The target, a VbhA family antitoxin from Paenibacillus: MMGNHFEEMEKKRLEQNRKKQQDKETDAVRAVNNAKASLEIDGMKVSEETEAIMLKYAKGELTEQQVLELIKPKPGKTD

The starting binder, an antibody Fv: VH: EVQLLESGGGLEQPGGSLRLSCVVSGFSISSVSMNWVRQAPGKGLEWVAIISKDGSKKYHADSVKGRFTISRDDSKNTLFLQMNNLRAEDTAVYYCTTTLRTEGKTAENFWGQGTLVTVSS VL: DIVMTQSPLSLPVSPGEPASISCRSTQSLQIIIMNLLDWYLQKPGQSPQLLIYLASKRFSGVPDRFSGSGSGTYFTLKISRVEAEDFGVYYCVQTFYPQRTFGQGTKLEIK

Backbone model:
Amino acid sequence: MMGNHFEEMEKKRLEQNRKKQQDKETDAVRAVNNAKASLEIDGMKVSEETEAIMLKYAKGELTEQQVLELIKPKPGKTD
Amino acid sequence: EVQLLESGGGLEQPGGSLRLSCVVSGFSISSVSMNWVRQAPGKGLEWVAIISKDGSKKYHADSVKGRFTISRDDSKNTLFLQMNNLRAEDTAVYYCTTTLRTEGKTAENFWGQGTLVTVSS
Amino acid sequence: DIVMTQSPLSLPVSPGEPASISCRSTQSLQIIIMNLLDWYLQKPGQSPQLLIYLASKRFSGVPDRFSGSGSGTYFTLKISRVEAEDFGVYYCVQTFYPQRTFGQGTKLEIK
């Protein structure tokens, strides 16, 4: 009897957490798509690699320092 | 010398139409996205519309969506704004301008001098 | 829509003094380390001219007394020593979406 109450409470917490994560991911994808459109209309190229980095950062899966290491300028690149 | 010259402004009645042109010289518009930005008398800047350099994407401010249409003719180096169903709040100076373009180490951004549109009974 | 709010709307200043103008957005304008915000100056009777792009980069020919800073939702334009040619209306604009939005403007005027 007491174990059922704890299991029910934990199930509700997991469902709320799952919904919050799904909402965060949807918002991140929308923001990245809009920003990509704006960058491209300004003449900037957004590679698939760059887009993936943008998405991971918007989701909170990368730190700012990890992003800086991934986007370091390569020979021949400009602003 | 780069020059952006807007024309086609004037006095119109509510519900009327105007077509603005921006003829560009000294610079090929095919290499850049183009905007219309307006400024009501004594007021701030308001973005109106943008068209991509290949013309495939067009965006309009909500205040003009469905009434105004941005377009370009790169063979004539000319930007257009078709303005339909005009309202008093459309009264403004209309500027054409480029997006920021970076080539090599130099950034470029050009504005015209504007054309006045007055919508009044 | 992203709303851009400038402060102050009017900034009286004497030549030789510093000036600071702020711009706040209702959403983050940051993509990774880039901040998609530009600053323009409109001098009396003239078309707008670009000063700063990507929040902090000076446009060609802009004196180094102009500097931009900030990230996310809050940005600042500073003039270290205001000169006579700097008076006019300053605008921020977000370029995070293709649908651009300007701030309402800050009039820098002689005290």
């Amino acid at each position: 009897m007491m174990g059922n109450h704890f299991e029910e409470m934990e199930k509700k917490r997991l469902e709320q957490n799952r919904k919050k994560q799904q909402d965060k991911e949807t918002d991140a994808v929308r923001a990245v798509n809009n920003a990509k459109a704006s960058l491209e209309i300004d003449g900037m190229k957004v590679s698939e690699e760059t887009e993936a980095i943008m998405l991971k950062y918007a989701k909170g899966e990368l730190t700012e320092q990890q992003v800086l290491e991934l986007i370091k300028p390569k020979p021949g690149k400009t602003d | 010398e780069v020059q952006l010259l807007e024309s086609g402004g004037g006095l119109e009645q509510p519900g009327g139409s105007l077509r603005l042109s921006c003829v560009v010289s000294g610079f090929s518009i095919s290499s850049v996205s183009m905007n219309w930005v307006r400024q009501a008398p004594g007021k701030g800047l308001e973005w109106v519309a943008i068209i991509s350099k290949d013309g495939s994407k067009k965006y309009h401010a909500d205040s003009v969506k469905g009434r105004f249409t941005i377009s370009r003719d790169d063979s004539k180096n000319t930007l257009f704004l078709q303005m339909n169903n005009l309202r008093a709040e459309d009264t403004a100076v209309y500027y054409c301008t480029t997006t920021l373009r970076t080539e090599g180490k130099t950034a470029e951004n050009f504005w015209g001098q504007g054309t006045l549109v007055t919508v009044s009974s | 829509d992203i709303v851009m709010t400038q402060s102050p709307l009017s900034l009286p200043v004497s030549p030789g003094e510093p000036a600071s103008i702020s711009c706040r957005s209702t959403q983050s304008l940051q993509i990774i380390i880039m901040n998609l915000l530009d600053w323009y100056l409109q001098k009396p009777g003239q078309s707008p001219q670009l000063l700063i792009y990507l929040a902090s980069k000076r446009f060609s020919g802009v004196p180094d007394r102009f500097s931009g800073s900030g990230s996310g939702t809050y940005f600042t334009l500073k003039i270290s020593r205001v000169e006579a040619e700097d008076f006019g209306v300053y605008y921020c604009v977000q370029t995070f979406y293709p649908q651009r939005t300007f701030g309402q403007g800050t009039k820098l005027e002689i005290k």

The site is mostly helical. The heavy chain surrounds target I41, the third light-chain loop lies along N34 to S38 and reaches D42, and the first light-chain loop covers a hydrophobic patch of A35, L39, M54, V67 and L68.

Binder residues carry H: or L: and are numbered sequentially along each chain; target residues have no prefix. Each mutant makes one swap in the incumbent, the best design so far, and is compared with it. All structures and binding outcomes here are computed, not measured.

If L:K57D were the only difference from the incumbent, would binding stay the same?

Prediction: Yes, about the same. Neither lysine nor aspartate keeps a steady contact with the target from this spot in the second light-chain loop, which may be why reversing the charge matters so little. Elsewhere, L:F96 gains a backbone hydrogen bond to S38 and L:I31 loses touch with M54. The lysine stays.

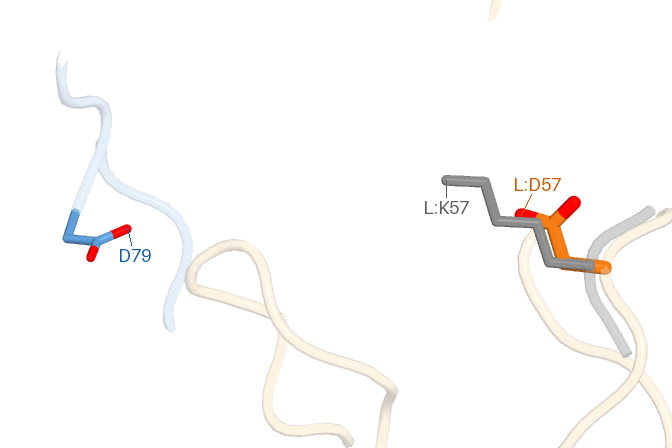
L:K57D with target D79, showing the old side chain in gray, the new one in orange and target residues in blue. Here and below, any dashes link polar atoms that lie close in one sampled model; the text follows the consensus of the predictions, so the two can differ.

What does L:F96I do to binding?

Prediction: Very little. Isoleucine packs against A35 as phenylalanine does, so a smaller hydrophobic side chain seems enough to cover that alanine's methyl group. With nothing gained, the incumbent stands.

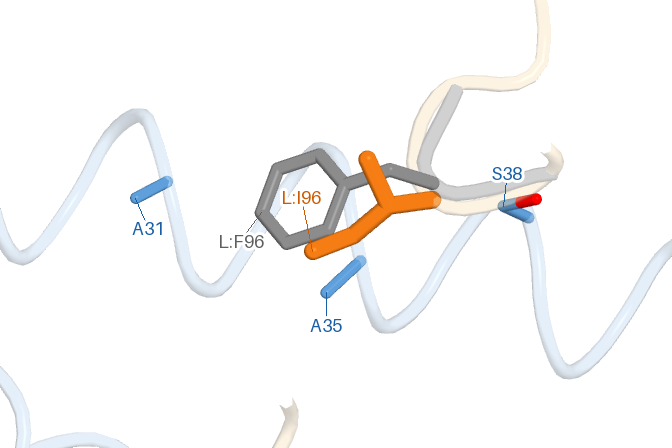
L:F96I with target A31, A35 and S38.

Can I order L:L36W without worrying about losing binding?

Prediction: No, binding likely drops. The leucine rests on L39, and the model cannot reliably place the tryptophan mutant. The double ring may be too bulky, though no contacts are available to confirm that. The swap is discarded.

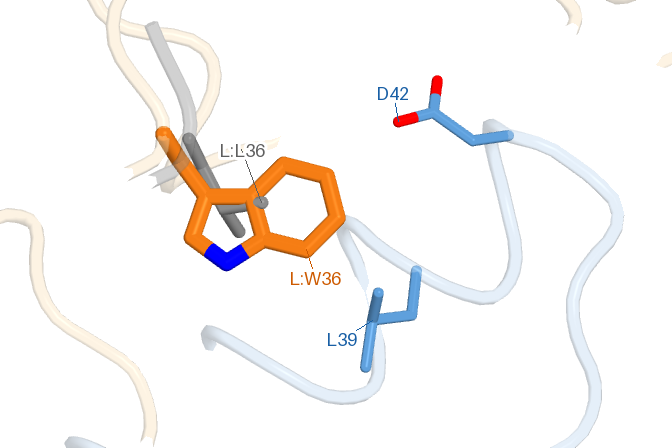
L:L36W with target L39 and D42.

Does H:S52R make this a weaker binder?

Prediction: Not weaker, just about equivalent. Serine sits against I41 from the second heavy-chain loop. Arginine is far longer and charged, but this mutant's position on the target is uncertain, so the tie goes unexplained. Serine remains.

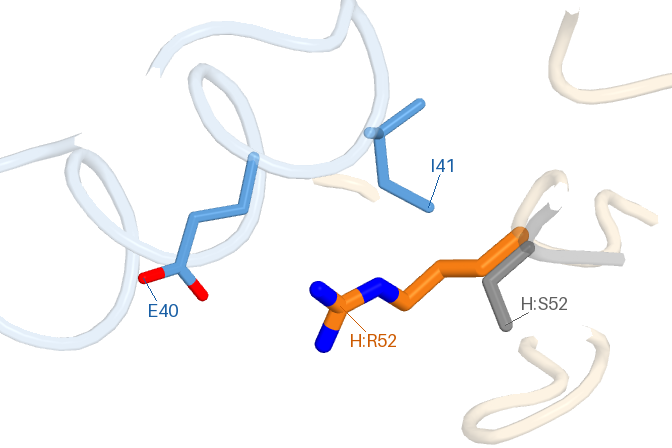
H:S52R with target E40 and I41.

How does L:Y97D affect the favorability of binding?

Prediction: It is essentially unaffected. Tyrosine packs against N34, whereas aspartate accepts a hydrogen bond from it. One kind of contact seems to compensate for the other, and the incumbent keeps its tyrosine.

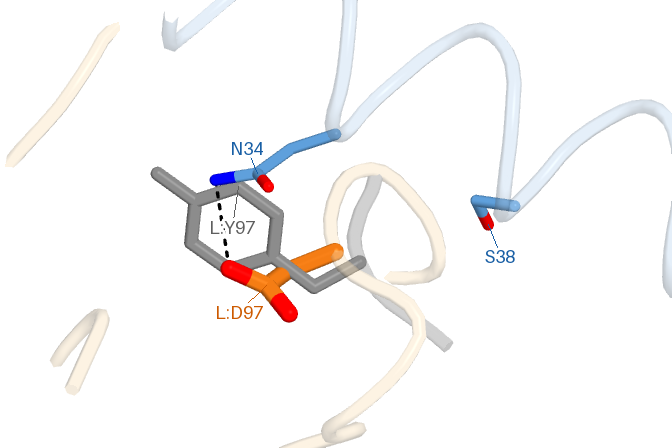
L:Y97D with target N34 and S38.

Is H:T99V likely to harm binding?

Prediction: No, it is likely neutral. This threonine, in the third heavy-chain loop, only grazes I41 and D42. Valine has a similar shape, with a methyl replacing the hydroxyl, but the mutant yields no dependable structure to inspect. It is not adopted.

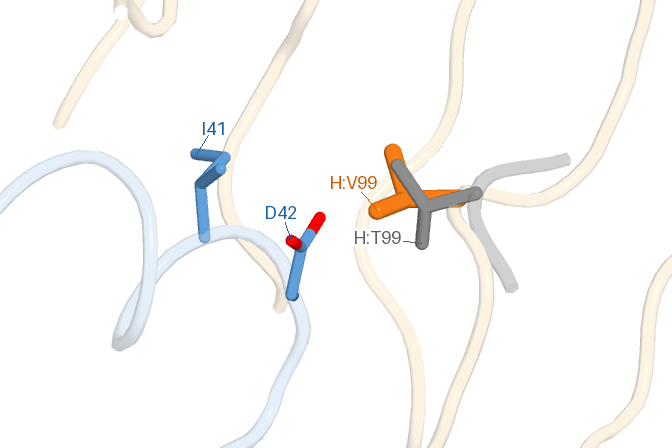
H:T99V with target I41 and D42.

With L:T95N as the only change, would binding remain the same?

Prediction: Yes, roughly. Both residues hydrogen-bond to S38 through their backbone. A main-chain bond can survive a change of side chain, which plausibly explains the tie. Threonine stays.

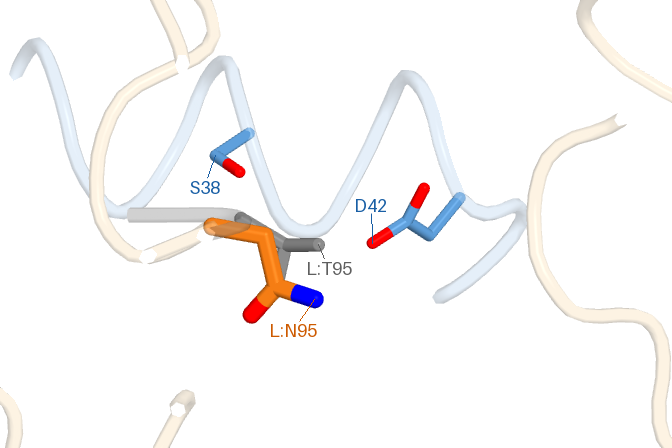
L:T95N with target S38 and D42.

What consequence does L:Y97Q have for binding?

Prediction: None to speak of. Glutamine replaces the ring lying on N34 with a flexible amide that could form hydrogen bonds, but the modelled complex is too uncertain to say whether it does. The starting design is still the incumbent.

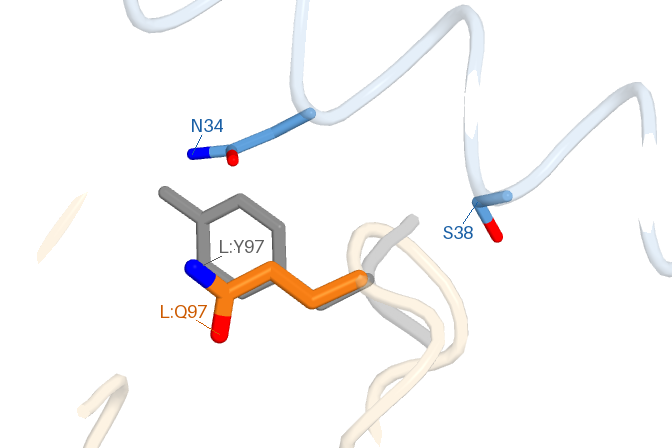
L:Y97Q with target N34 and S38.

Can I order H:L100D and expect to keep binding?

Prediction: Yes, binding should improve. Leucine and aspartate both merely brush D42, and placing one acid near another would ordinarily look unpromising. The new contacts come from next door: H:R101 now forms a backbone-to-backbone hydrogen bond with D42 and packs against D42 and M44.

The aspartate may favor a loop shape that brings this arginine to the target, making the benefit indirect. This mutant becomes the incumbent.

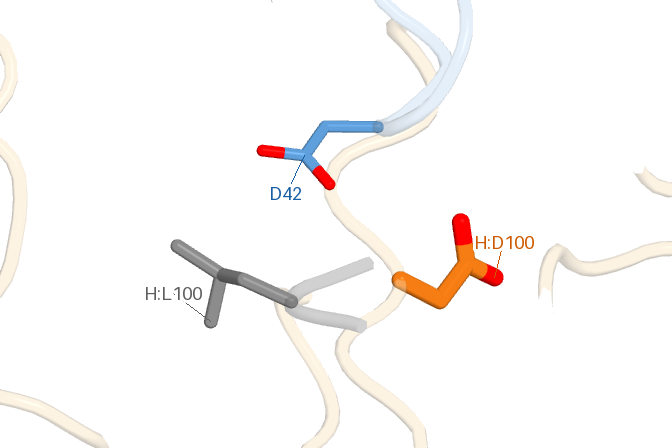
H:L100D with target D42.

Would L:Y97N leave us with a weaker binder?

Prediction: Not weaker; stronger, in fact. Asparagine both packs against N34 and hydrogen-bonds to it, where tyrosine offered only the packing and aspartate only the bond. A short, neutral amide seems well matched to the target's own amide, although the aspartate and glutamine were tried without H:L100D, so the comparison is imperfect. L:Y97N is carried forward alongside H:L100D.

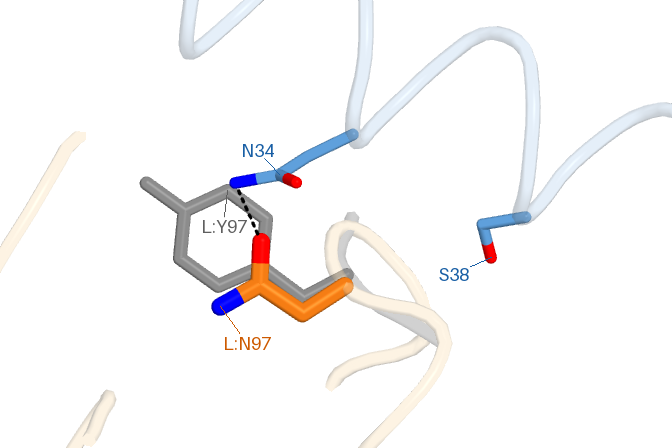
L:Y97N with target N34 and S38.

What happens to the favorability of binding with L:L36Y?

Prediction: It falls sharply. Tyrosine still packs on L39, and L:I33 picks up a contact with E64, but H:R101 loses its backbone bond to D42 and its packing on D42 and M44. The larger ring may shift how the antibody sits, at a cost paid by the other chain. Leucine stays.

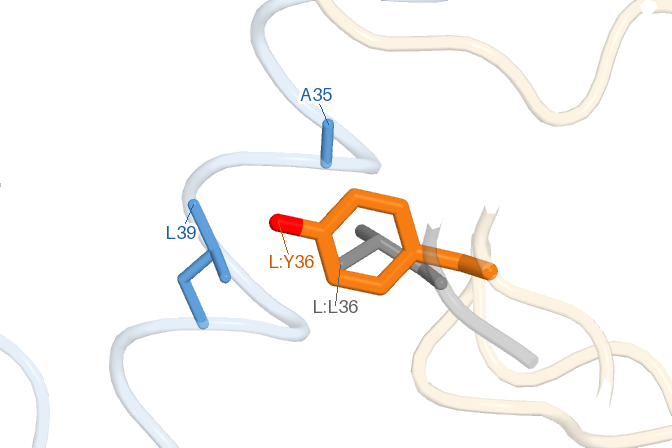
L:L36Y with target A35 and L39.

Is L:L36M likely to be harmful to binding?

Prediction: Yes, likely harmful. Methionine keeps the contact with L39, and L:I31 also reaches that residue. However, L:F96 lets go of A31, and L:N97 loses both its bond and its packing with N34.

Since even a flexible side chain of similar size does worse, bulk alone cannot explain this position. Leucine's compact, branched shape may be what seats the neighboring loops, and it is retained.

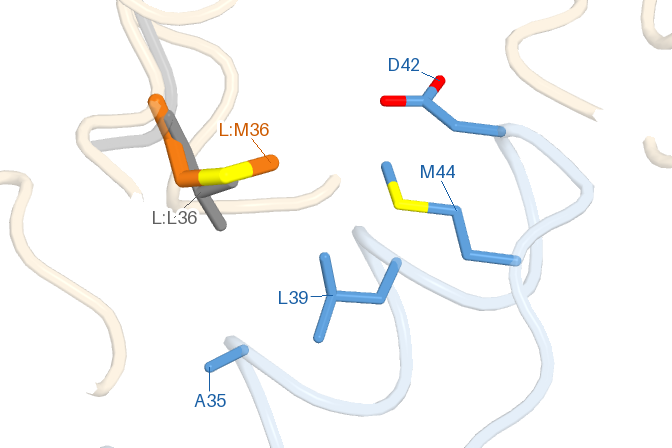
L:L36M with target A35, L39, D42 and M44.

If H:I50M were the sole difference, would binding be unchanged?

Prediction: No, it would decrease. Methionine packs against I41 as isoleucine does, but H:S52 no longer touches it. The stiffer, branched isoleucine probably makes a snugger pocket for I41, and the incumbent keeps it.

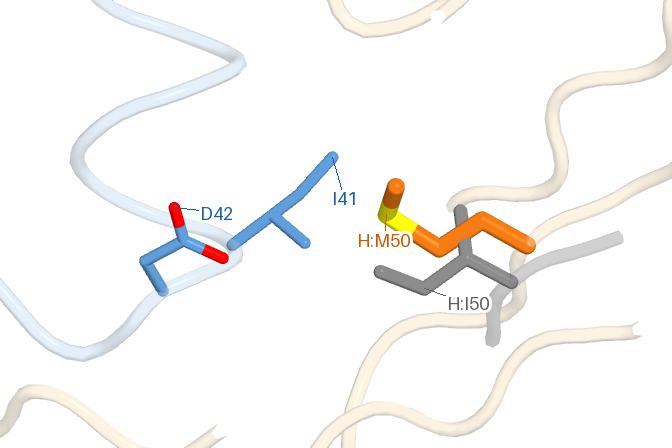
H:I50M with target I41 and D42.

What effect does H:K57R have on binding?

Prediction: Hardly any. Lysine barely reaches E40, while arginine forms a salt bridge with it and packs against E40 and I41. Meanwhile, L:I33 loses its contact with I71. That loss, or the cost of stripping water from charged groups, may cancel the gain. The swap is left behind.

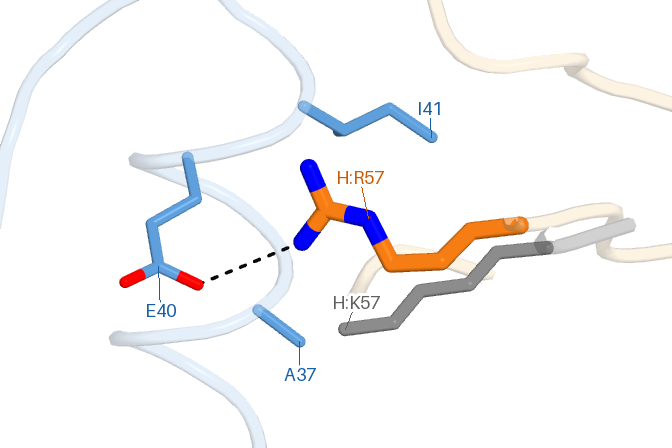
H:K57R with target A37, E40 and I41.

Can I order L:F96Y without risking binding?

Prediction: No, binding likely drops. In the incumbent, phenylalanine covers A31 and A35. Tyrosine gives up both and makes a backbone hydrogen bond to S38 instead. L:I31 gains L39, but L:N97 loses its hold on N34.

Given that isoleucine was tolerated here earlier, the likely trouble is the added hydroxyl, which two small nonpolar side chains cannot accommodate well. Phenylalanine stays.

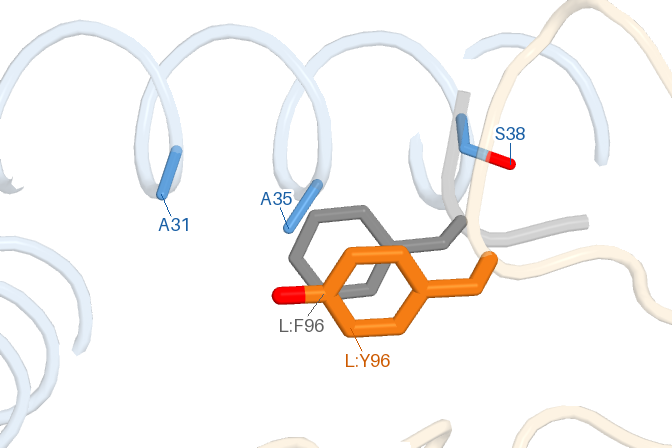
L:F96Y with target A31, A35 and S38.

Does the H:S33D change weaken the binder?

Prediction: Yes, by a large margin. This serine, in the first heavy-chain loop, touches I41 and hydrogen-bonds to its backbone. The mutant cannot be placed with confidence, so any explanation is tentative. Aspartate lacks serine's donor hydroxyl and would bring a negative charge close to hydrophobic I41 and acidic D42. The swap is rejected.

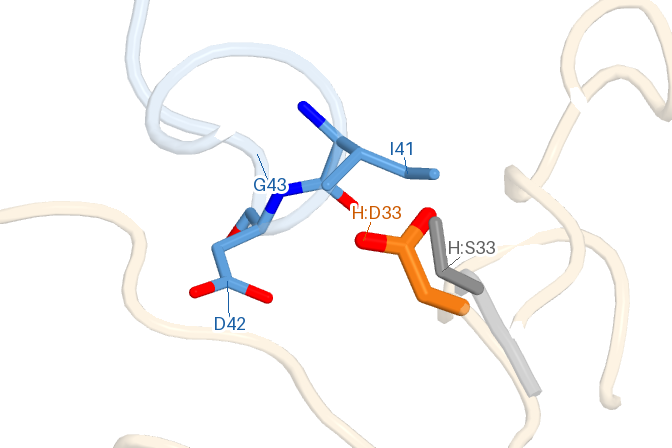
H:S33D laid onto the earlier design's pose, with target I41, D42 and G43.

How is the favorability of binding affected by L:I33V?

Prediction: It barely moves. Isoleucine packs against L68 and I71, while valine, one carbon shorter, only skims L68. Losing that packing at little cost suggests this edge of the hydrophobic patch contributes modestly. The incumbent is unchanged.

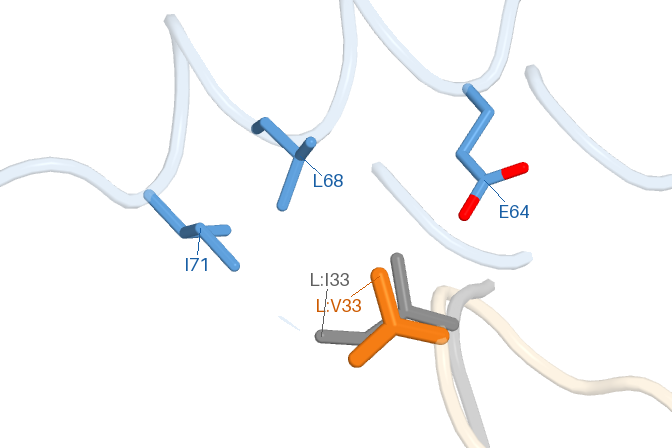
L:I33V with target E64, L68 and I71.

Is L:I32T likely to hurt binding?

Prediction: No, it is likely beneficial. Threonine preserves isoleucine's packing against I53, M54 and V67 and adds Y57. Nearby, L:Q30 now packs against Y57 and hydrogen-bonds to it. The smaller, still branched side chain may let the loop settle closer to that tyrosine. This mutant takes over as incumbent.

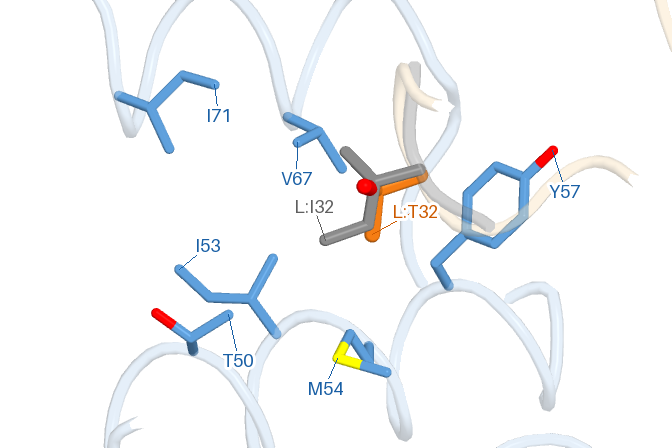
L:I32T with target I53, M54, Y57 and V67.

The best design overall combines H:L100D, L:Y97N and L:I32T: VH: EVQLLESGGGLEQPGGSLRLSCVVSGFSISSVSMNWVRQAPGKGLEWVAIISKDGSKKYHADSVKGRFTISRDDSKNTLFLQMNNLRAEDTAVYYCTTTDRTEGKTAENFWGQGTLVTVSS VL: DIVMTQSPLSLPVSPGEPASISCRSTQSLQITIMNLLDWYLQKPGQSPQLLIYLASKRFSGVPDRFSGSGSGTYFTLKISRVEAEDFGVYYCVQTFNPQRTFGQGTKLEIK

It is predicted to bind far better than the starting antibody, and the model has moderate confidence in its interface.

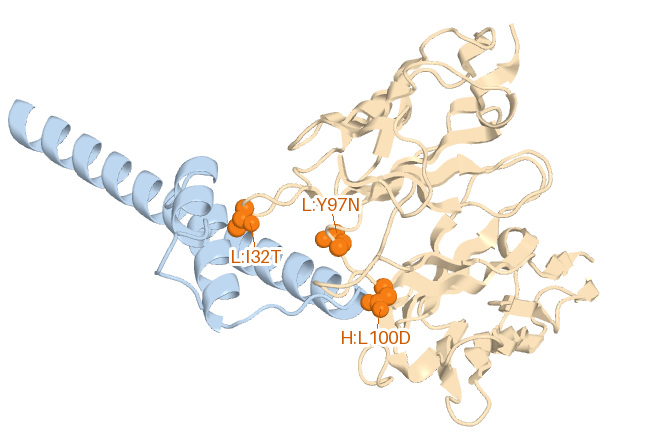
The whole final complex, with the target in pale blue, the binder in pale orange and the side chains that differ from the start as orange spheres.

So what does this target want? The predictions favor a close fit around I41, built from H:S33, H:I50, H:S52 and H:Y59, particularly the small hydrogen-bonding serine at H:33 and the branched isoleucine at H:50. Beside it, D42 takes salt bridges from L:R100 and H:R101. Aspartate at H:100 appears to help position the latter, and H:T102 bonds to the backbone of G43.

Further along the helix, the predictions favor a short amide at L:97 for N34 and a purely hydrophobic side chain at L:96 for A31 and A35, while S38 bonds to L:R100 and the backbone of L:T95. L39, also covered by L:M34, is best served by leucine at L:36. Around M54, Y57 and V67, the favored arrangement is a compact threonine at L:32 between hydrophobic L:I31 and L:I33, with L:Q30 bonding to Y57 and E64.

The swaps to avoid, on these predictions, are aspartate at H:33, an aromatic ring or methionine at L:36, methionine at H:50 and tyrosine at L:96. A new salt bridge to E40 brings no clear gain by itself. Several unfavorable swaps keep their own contact while neighbors lose theirs, so judge each one by what happens across the whole interface.